# Mutating a nanobody against a HEAT repeat protein

The target was a HEAT repeat domain-containing protein from Candidatus Marinimicrobia, or possibly one domain of it.

Target sequence: MKRRTVTKAILTLLAVGMITGAVYPYAAEKHETIWLIKTLRSENLGMRVSTAQILAQNGEQKALKPLIRMLKKDVNDFARFSAAVALAQLGNINALDALKFSGRYDRNENVRSMAEDAIFEIKRSEVILALN

The site was mostly helical. Target residues F78, F81, V85 and M114 offered a hydrophobic surface, accompanied by polar residues such as S50, Q53, N108 and N110 and by the charged D117, E121 and R124.

Starting nanobody: QVQLQESGGGLVQAGGSLRLSCAASGRTSSIKFSGWFRQAPGKEREFVAAIFSSNGITYDADSVKGRFAISRDNAKNTVYLQMNSLKPEDTAVYYCAALGFVNSPPGRGFLWYWGQGTQVTVSS

This is the structural model for those sequences.
Amino acid sequence: MKRRTVTKAILTLLAVGMITGAVYPYAAEKHETIWLIKTLRSENLGMRVSTAQILAQNGEQKALKPLIRMLKKDVNDFARFSAAVALAQLGNINALDALKFSGRYDRNENVRSMAEDAIFEIKRSEVILALN
Amino acid sequence: QVQLQESGGGLVQAGGSLRLSCAASGRTSSIKFSGWFRQAPGKEREFVAAIFSSNGITYDADSVKGRFAISRDNAKNTVYLQMNSLKPEDTAVYYCAALGFVNSPPGRGFLWYWGQGTQVTVSS
């Protein structure tokens, strides 16, 4: 393999398999935060779910309130599940009250379970920071 | 890490069928759910279908409900997307994705894994 060919293969593998690689594909998509936040209200379930995932992976704290609304108000249970995943990835303690409500009262068992996992992960991460 | 490899894409006439496969390797026990996303030219990536590892419950996007079916073979660590009654608007690159639990930096206990994509083209 030529050095140039190996370099391209390494960048592709990094995009798939490493933290730096995972960040590179997202950065290359160049999403604008305001546009992404608006897309959380799309009529299309696929767009709402994928947008929640993108905002969370990008660490966009401005998405906190929109994602909390999605968790509490979205009519689709997989969208509410996806909002709980996104909130866990953001790691913002201001999501805890909404997650506690959904973990207790959401009609869907997967949403309740994911909300409980999200609470655990946010609190676990806070404790680890305090100890270290 | 988890690696995902898609296969089964191709060219098919409208009304036809294809089955996509996604083989997972690496730390596959960490996967909470697996699924499919797609991206048509000039459009954003959108969710298609997902299956949960713990209970096998599936979810479909409204645009594919009744036509696509996601399934899993746990022995092979492989997820399938059966696509029936294909339409030209189903033309896209289809990506396999998985959400996994990881021991990661504080505030980030989940990681998305993606395959490289497989092209599906539906002709009139």

Numbering ran sequentially along each chain, without an antibody scheme. The binder used its framework and all three variable loops: CDR1 and CDR2 met target F78 and F81, while CDR3 reached target V85, M114 and E121. All structures and binding effects came from computation, not measurement. Each mutant was made from, and compared with, the best design so far, called the reference.

## Mutant 1: L99→K

In CDR3, binder L99 rested against target V85. The L99→K mutation compromised predicted affinity for the target.

The mutant could not be placed reliably on the target, so its contacts were unknown. A likely cause was the cost of burying a charge beside a hydrophobic valine.

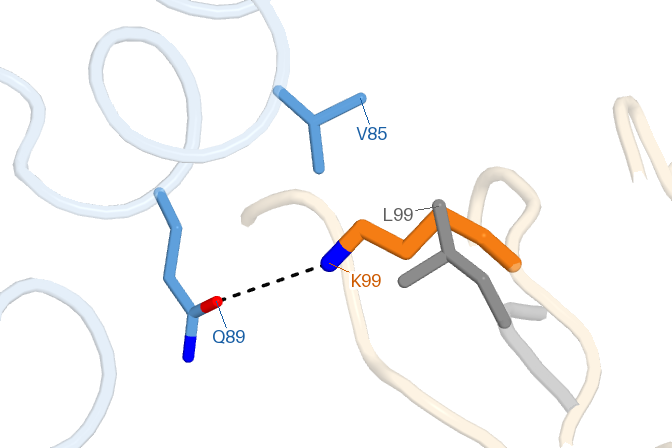
L99→K is shown near target V85 and Q89, with the old side chain gray, the new one orange and the target residues blue. Dashes in these pictures mark polar contacts in a single prediction; the text counts only contacts that most of the models share.

## Mutant 2: L99→P

The same leucine, the partner of target V85, became proline. Our model estimated that L99→P did not appreciably change binding.

Proline only grazed V85, while binder F101 gained contact with target E121. The position apparently accepted a smaller nonpolar residue more readily than a charged one. The starting design remained the reference.

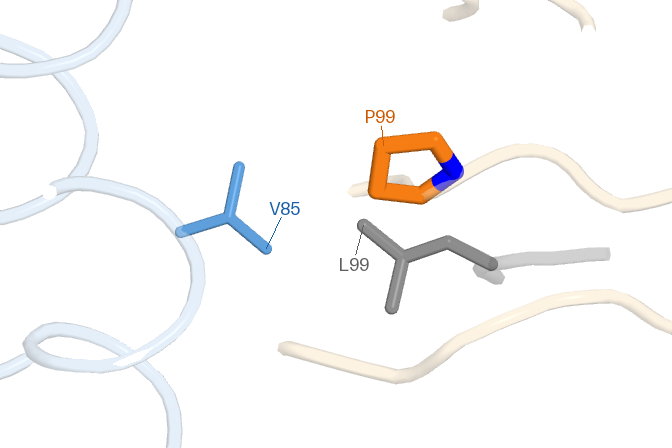
L99→P is shown beside target V85.

## Mutant 3: R108→E

Binder R108, in CDR3, had no lasting contact with the target. Once R108→E was introduced, the modelled interaction strengthened greatly, and this mutant became the reference.

The glutamate merely brushed target E121, but binder Y59 gained a hydrogen bond to target N108, and binder P106 settled against target I128. The benefit therefore seemed indirect. Removing the arginine may have eased repulsion between CDR3 and the helix bearing target R124.

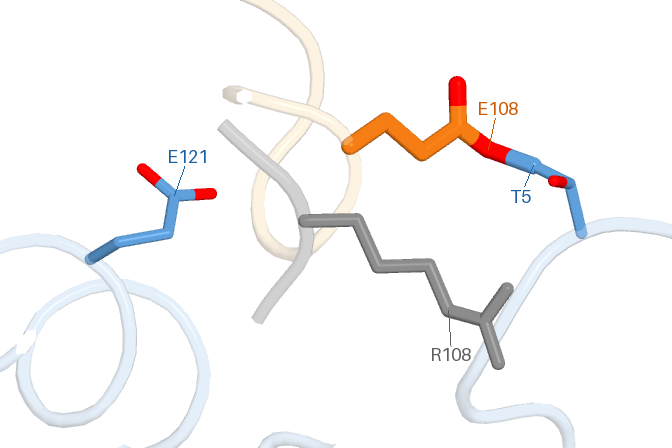
R108→E is shown with target T5 and E121, the old binder superposed on the new pose.

## Mutant 4: F52→V + F110→H

Binder F52, in CDR2, lay against target F78, F81 and N110. Binder F110, in CDR3, touched target A88, M114, D117 and E121 and made a backbone hydrogen bond with Q89. The predicted interface after F52→V + F110→H was plausibly far less stable.

The binder shifted, V52 kept only target N110, and H110 had no stable partner. Binder E46 also lost target N44 and M47, and new contacts from binder Y59 and F101 did not compensate. Lost aromatic packing was a likely cause, although the two mutations' effects could not be separated.

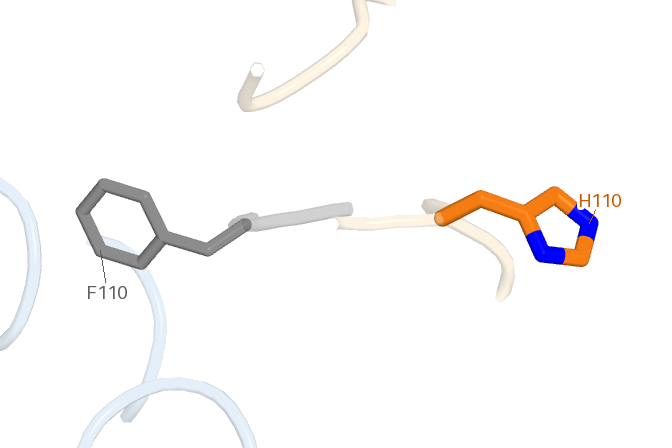
F110→H is shown with the old binder superposed on the new pose and no target residue near enough to draw.

## Mutant 5: N55→H + Y59→W + N103→H

In CDR2, binder N55 hydrogen-bonded to target E109, while binder Y59 lay against target D77 and F78 and bonded to N108. In CDR3, binder N103 bonded to target R124. The three mutations severely compromised predicted affinity.

All those hydrogen bonds disappeared. H55 only skimmed target N110 and H103 disengaged, although W59 kept the packing and bonded to target D77. The bulkier rings probably could not reproduce the original polar geometry, but no single mutation could be blamed.

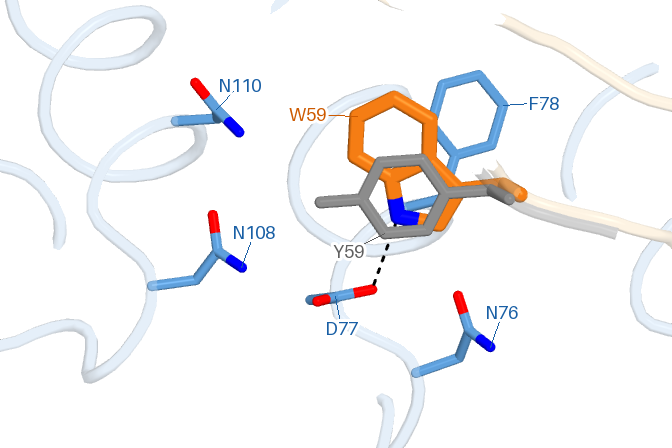
Y59→W is shown among target D77, F78, N108 and N110.

## Mutant 6: Y59→I + W112→T

Binder Y59 engaged target D77, F78 and N108, while binder W112, in CDR3, leaned on target Q53 and hydrogen-bonded to Q89. Our model estimated that Y59→I + W112→T sharply diminished binding.

I59 retained only target F78, and T112 scarcely reached target Q53, Q57 and Q89. Target Q53 gained contact with binder W114 but lost its bond to binder R45. Shrinking both aromatic residues presumably sacrificed buried surface along with hydrogen bonding.

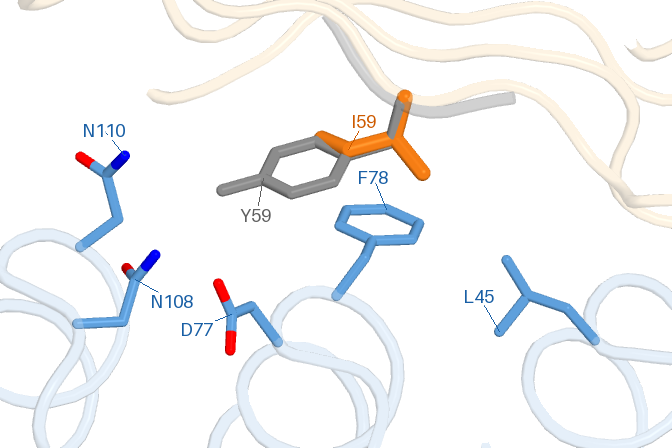
Y59→I is shown among target L45, D77, F78 and N108.

## Mutant 7: Y59→F

This mutation removed only the hydroxyl of binder Y59, the residue bonded to target N108. Once Y59→F was introduced, the computed interaction weakened greatly.

The ring still lay against target D77 and F78, but the bond to N108 was gone, and a new backbone bond between binder F47 and target S50 did not make up for it. This isolated the hydroxyl as important and suggested that its loss had also hurt the tryptophan and isoleucine variants.

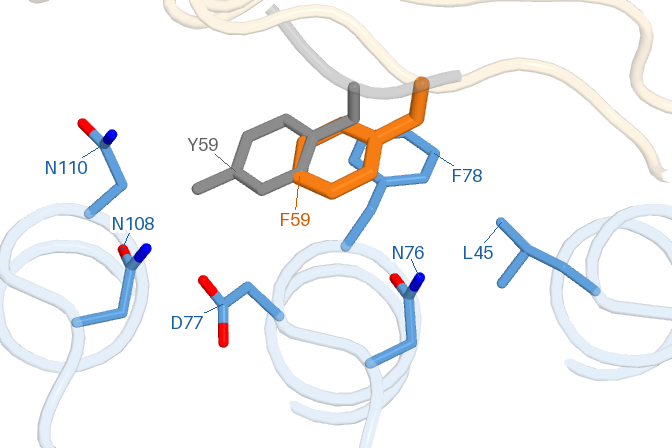
Y59→F is shown among target D77, F78, N108 and N110.

## Mutant 8: N103→R + G107→L + L111→I

In CDR3, binder N103 hydrogen-bonded to target R124, binder G107 made a backbone bond to target S125, and binder L111 had no regular partner. The modelled interface after these mutations was plausibly less stable.

R103 formed a salt bridge with target D117 and touched F120, while L107 and I111 stayed unengaged. Despite gains elsewhere, binder Y59, P106 and W112 lost target N108, I128 and Q89, respectively. A rearranged loop may have cost more than the salt bridge returned.

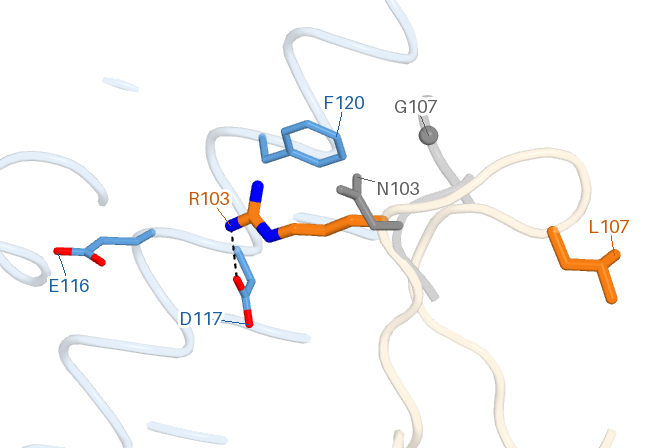
N103→R + G107→L is shown with target E116, D117 and F120, the old binder superposed on the new pose.

## Mutant 9: N103→Q

Binder N103, the partner of target R124, was lengthened by one methylene group. The N103→Q mutation largely spared predicted affinity.

Q103 lay against target F120 and held R124 through a backbone hydrogen bond, apparently an even exchange. The reference kept its asparagine.

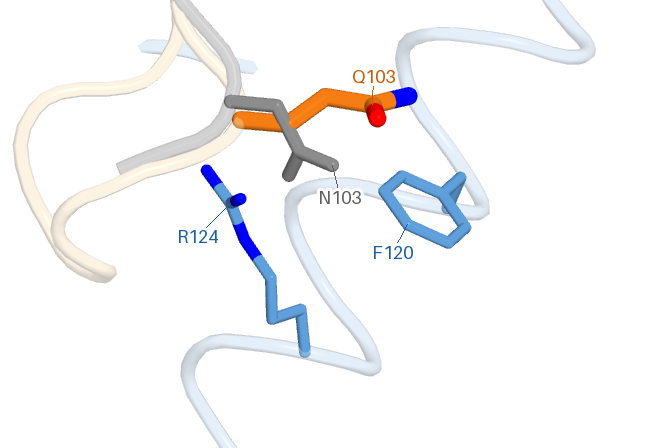
N103→Q is shown beside target F120 and R124.

## Mutant 10: F33→Q

In CDR1, binder F33 sat against target F78 and F81. Our model estimated that F33→Q diminished binding.

Glutamine reached both rings, but its polar amide was probably a poor match for them. Elsewhere, binder W112 lost its bond to target Q89, although binder F47 and L99 gained contacts.

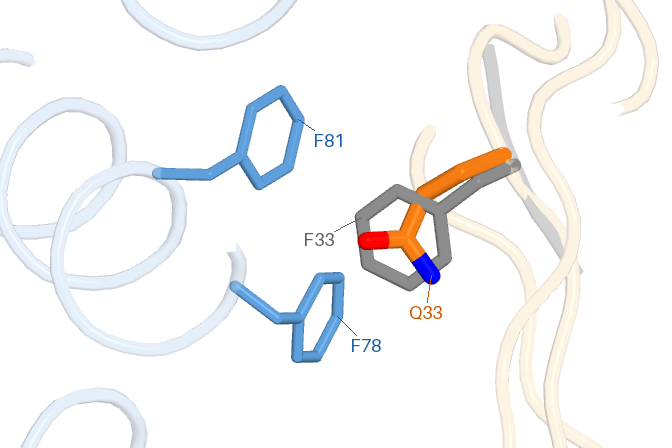
F33→Q is shown against target F78 and F81.

## Mutant 11: P105→S

Binder P105, in CDR3, made only glancing contact with target R124. Once P105→S was introduced, the predicted interaction persisted essentially unaltered.

Serine made a backbone hydrogen bond with R124, and binder N103 reached target F120. Greater loop flexibility may have offset these gains, and the mutation was not kept.

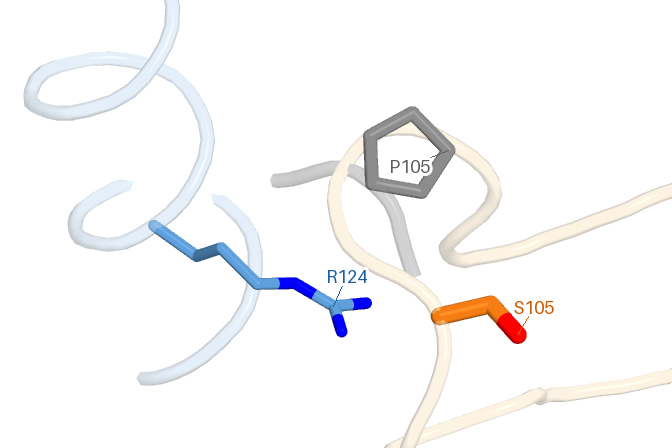
P105→S is shown with target R124, the old binder superposed on the new pose.

## Mutant 12: F33→H + P106→M

Binder F33 touched target F78 and F81, and binder P106 rested on target S125 and I128. The computed interface after F33→H + P106→M was plausibly as stable as before, so the reference stood.

H33 kept both aromatic partners, perhaps because it preserved a flat ring. M106 disengaged and binder W112 lost its bond to target Q89, but new framework contacts with target S50, Q53 and Q57 may have compensated.

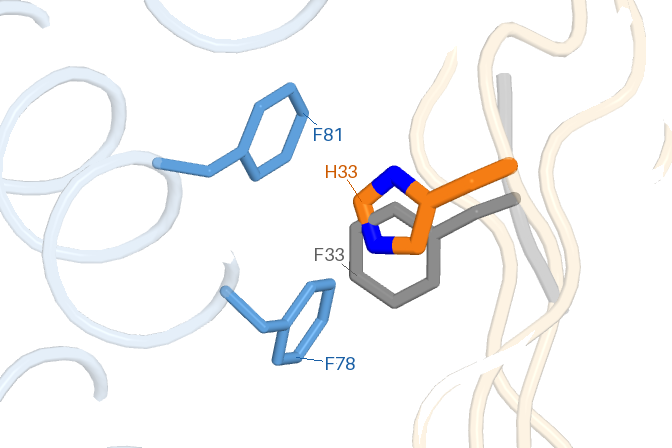
F33→H is shown against target F78 and F81.

## Mutant 13: N103→T + P106→G + E108→L

Binder N103 bonded to target R124, binder P106 touched target S125 and I128, and binder E108 brushed target E121. Together, the mutations left predicted affinity about the same and were not kept.

T103 had no consistent partner, but G106 and L108 made backbone bonds to target R124, and L108 lay against target F120. Tolerance of leucine suggested that mutant 3 owed more to losing arginine than to gaining a negative charge.

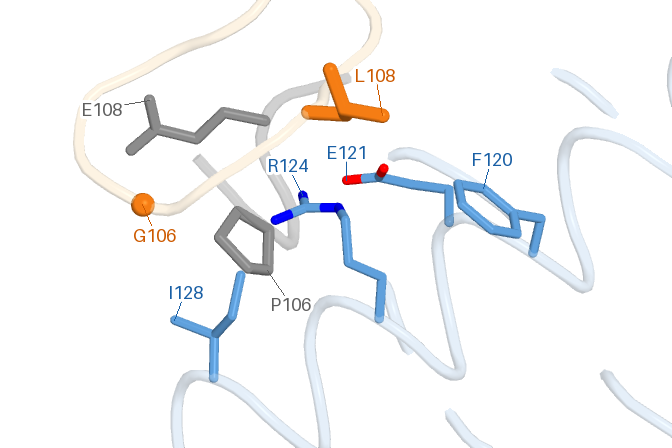
P106→G + E108→L is shown with target F120, E121, R124 and I128, the old binder superposed on the new pose.

## Mutant 14: G107→L + G109→K

In CDR3, binder G107 bonded through its backbone to target S125, and binder G109 hardly reached target E121. Our model estimated that G107→L + G109→K boosted binding, and both mutations joined the reference.

L107 made no lasting contact, but K109 lay against target E121. Binder E108 gained a salt bridge with target R124, and binder W112 reached target V85. Binder F110 left target A88 and gained a backbone bond to E121. Replacing the glycines may have stiffened the loop and aligned its charges with opposite ones on the helix, though neither mutation was tested alone.

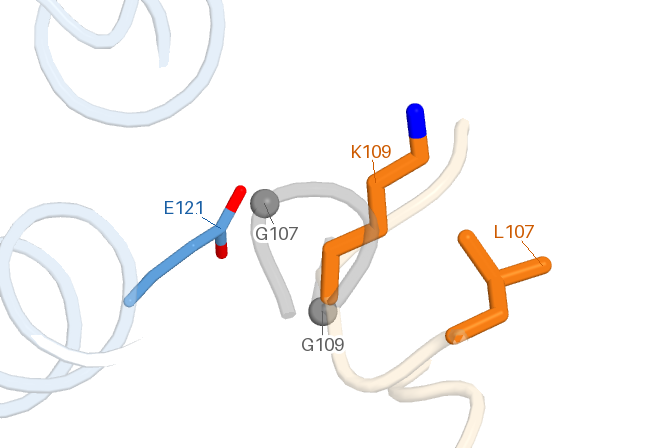
G107→L + G109→K is shown with target E121, the old binder superposed on the new pose.

## Mutant 15: F33→L + I57→D + F110→H

Binder F33 touched target F78 and F81, and binder I57, in CDR2, grazed target N110. Binder F110 rested on target M114 and D117, with a backbone bond to E121. Once these mutations were introduced, the predicted interaction strengthened, and all three were carried forward.

L33 preserved the nonpolar packing, and D57 hydrogen-bonded to target N110. H110 kept the phenylalanine's contacts and added a hydrogen bond to target E121. Binder F37, F47 and L99 gained contacts, while binder W112 lost target V85 and Q89. Adding polar bonds while keeping the central packing probably helped, but credit could not be assigned individually. The contrast with mutant 4 suggested that the histidine's fit depended on the surrounding sequence.

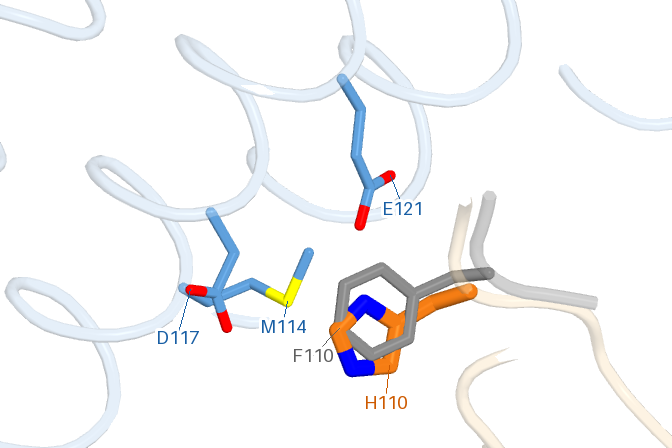
F110→H is shown among target M114, D117 and E121.

## Mutant 16: F52→I

Binder F52 still lay against target F78, F81 and N110. The modelled interface after F52→I was plausibly as stable as before, and the reference was unchanged.

The pose shifted, and I52 kept target F81 and N110 but lost F78. Binder K32 and F37 also gave up packing, which new contacts from binder F101 and L111 may have balanced. An aromatic ring thus seemed dispensable at this position, at least in this background.

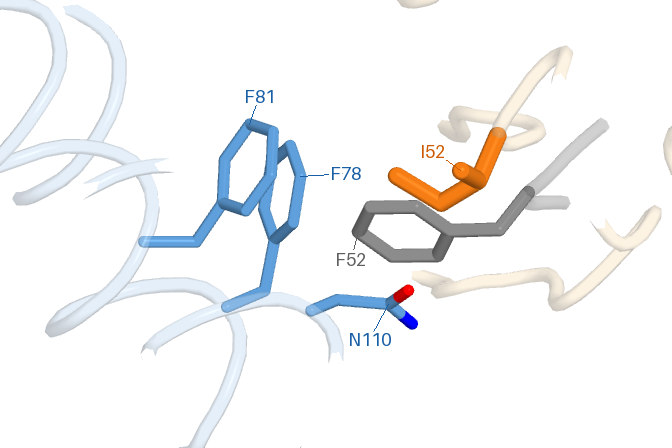
F52→I is shown among target F78, F81 and N110.

## Mutant 17: P106→G

Binder P106 rested on target I128. The P106→G mutation essentially spared predicted affinity and was not kept.

Glycine only skimmed target R124 and I128. As in mutants 12 and 13, the proline's packing appeared expendable.

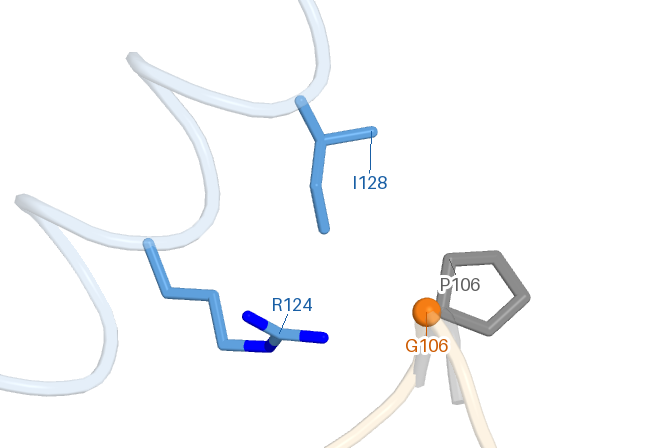
P106→G is shown beside target R124 and I128.

## The resulting design

Mutant 15 was the best overall, carrying F33→L + I57→D + G107→L + R108→E + G109→K + F110→H. It was predicted to bind far better than the starting nanobody, and its interface was modelled with confidence.

Final nanobody: QVQLQESGGGLVQAGGSLRLSCAASGRTSSIKLSGWFRQAPGKEREFVAAIFSSNGDTYDADSVKGRFAISRDNAKNTVYLQMNSLKPEDTAVYYCAALGFVNSPPLEKHLWYWGQGTQVTVSS

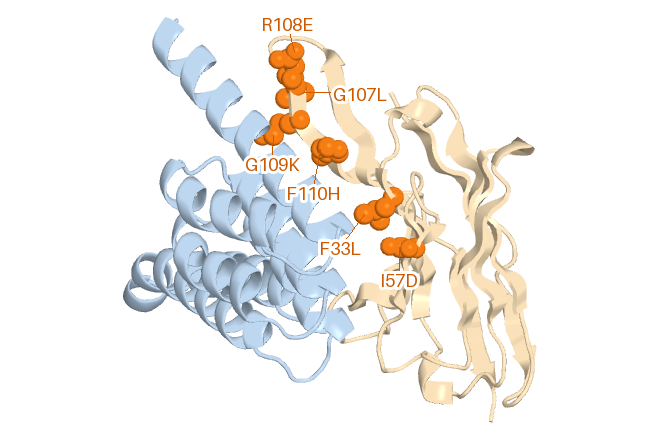
The final complex is shown with the target pale blue, the binder pale orange and the side chains that differ from the start as orange spheres.

## What the target wanted from a binder

The predictions favored nonpolar packing over target F78, F81 and V85, supplied by binder L33, F47, A50, F52 and L99. Alongside this packing they favored well-placed hydrogen bonds, most clearly from the hydroxyl of binder Y59 to target N108. Short polar side chains at binder positions 55 and 57 engaged target E109 and N110. The salt bridge from binder K32 to target D117 and the framework's backbone bonds to target G46 and S50 also formed part of the interface, though they were never tested by mutation.

In CDR3, the favored combination placed binder E108 against target R124, binder K109 and H110 against target E121, and binder W112 against target Q53. Binder positions 103, 105 and 106 tolerated several uncharged replacements. The predictions argued against lysine at binder position 99, glutamine at 33, arginine at 108, and giving up the tyrosine at 59.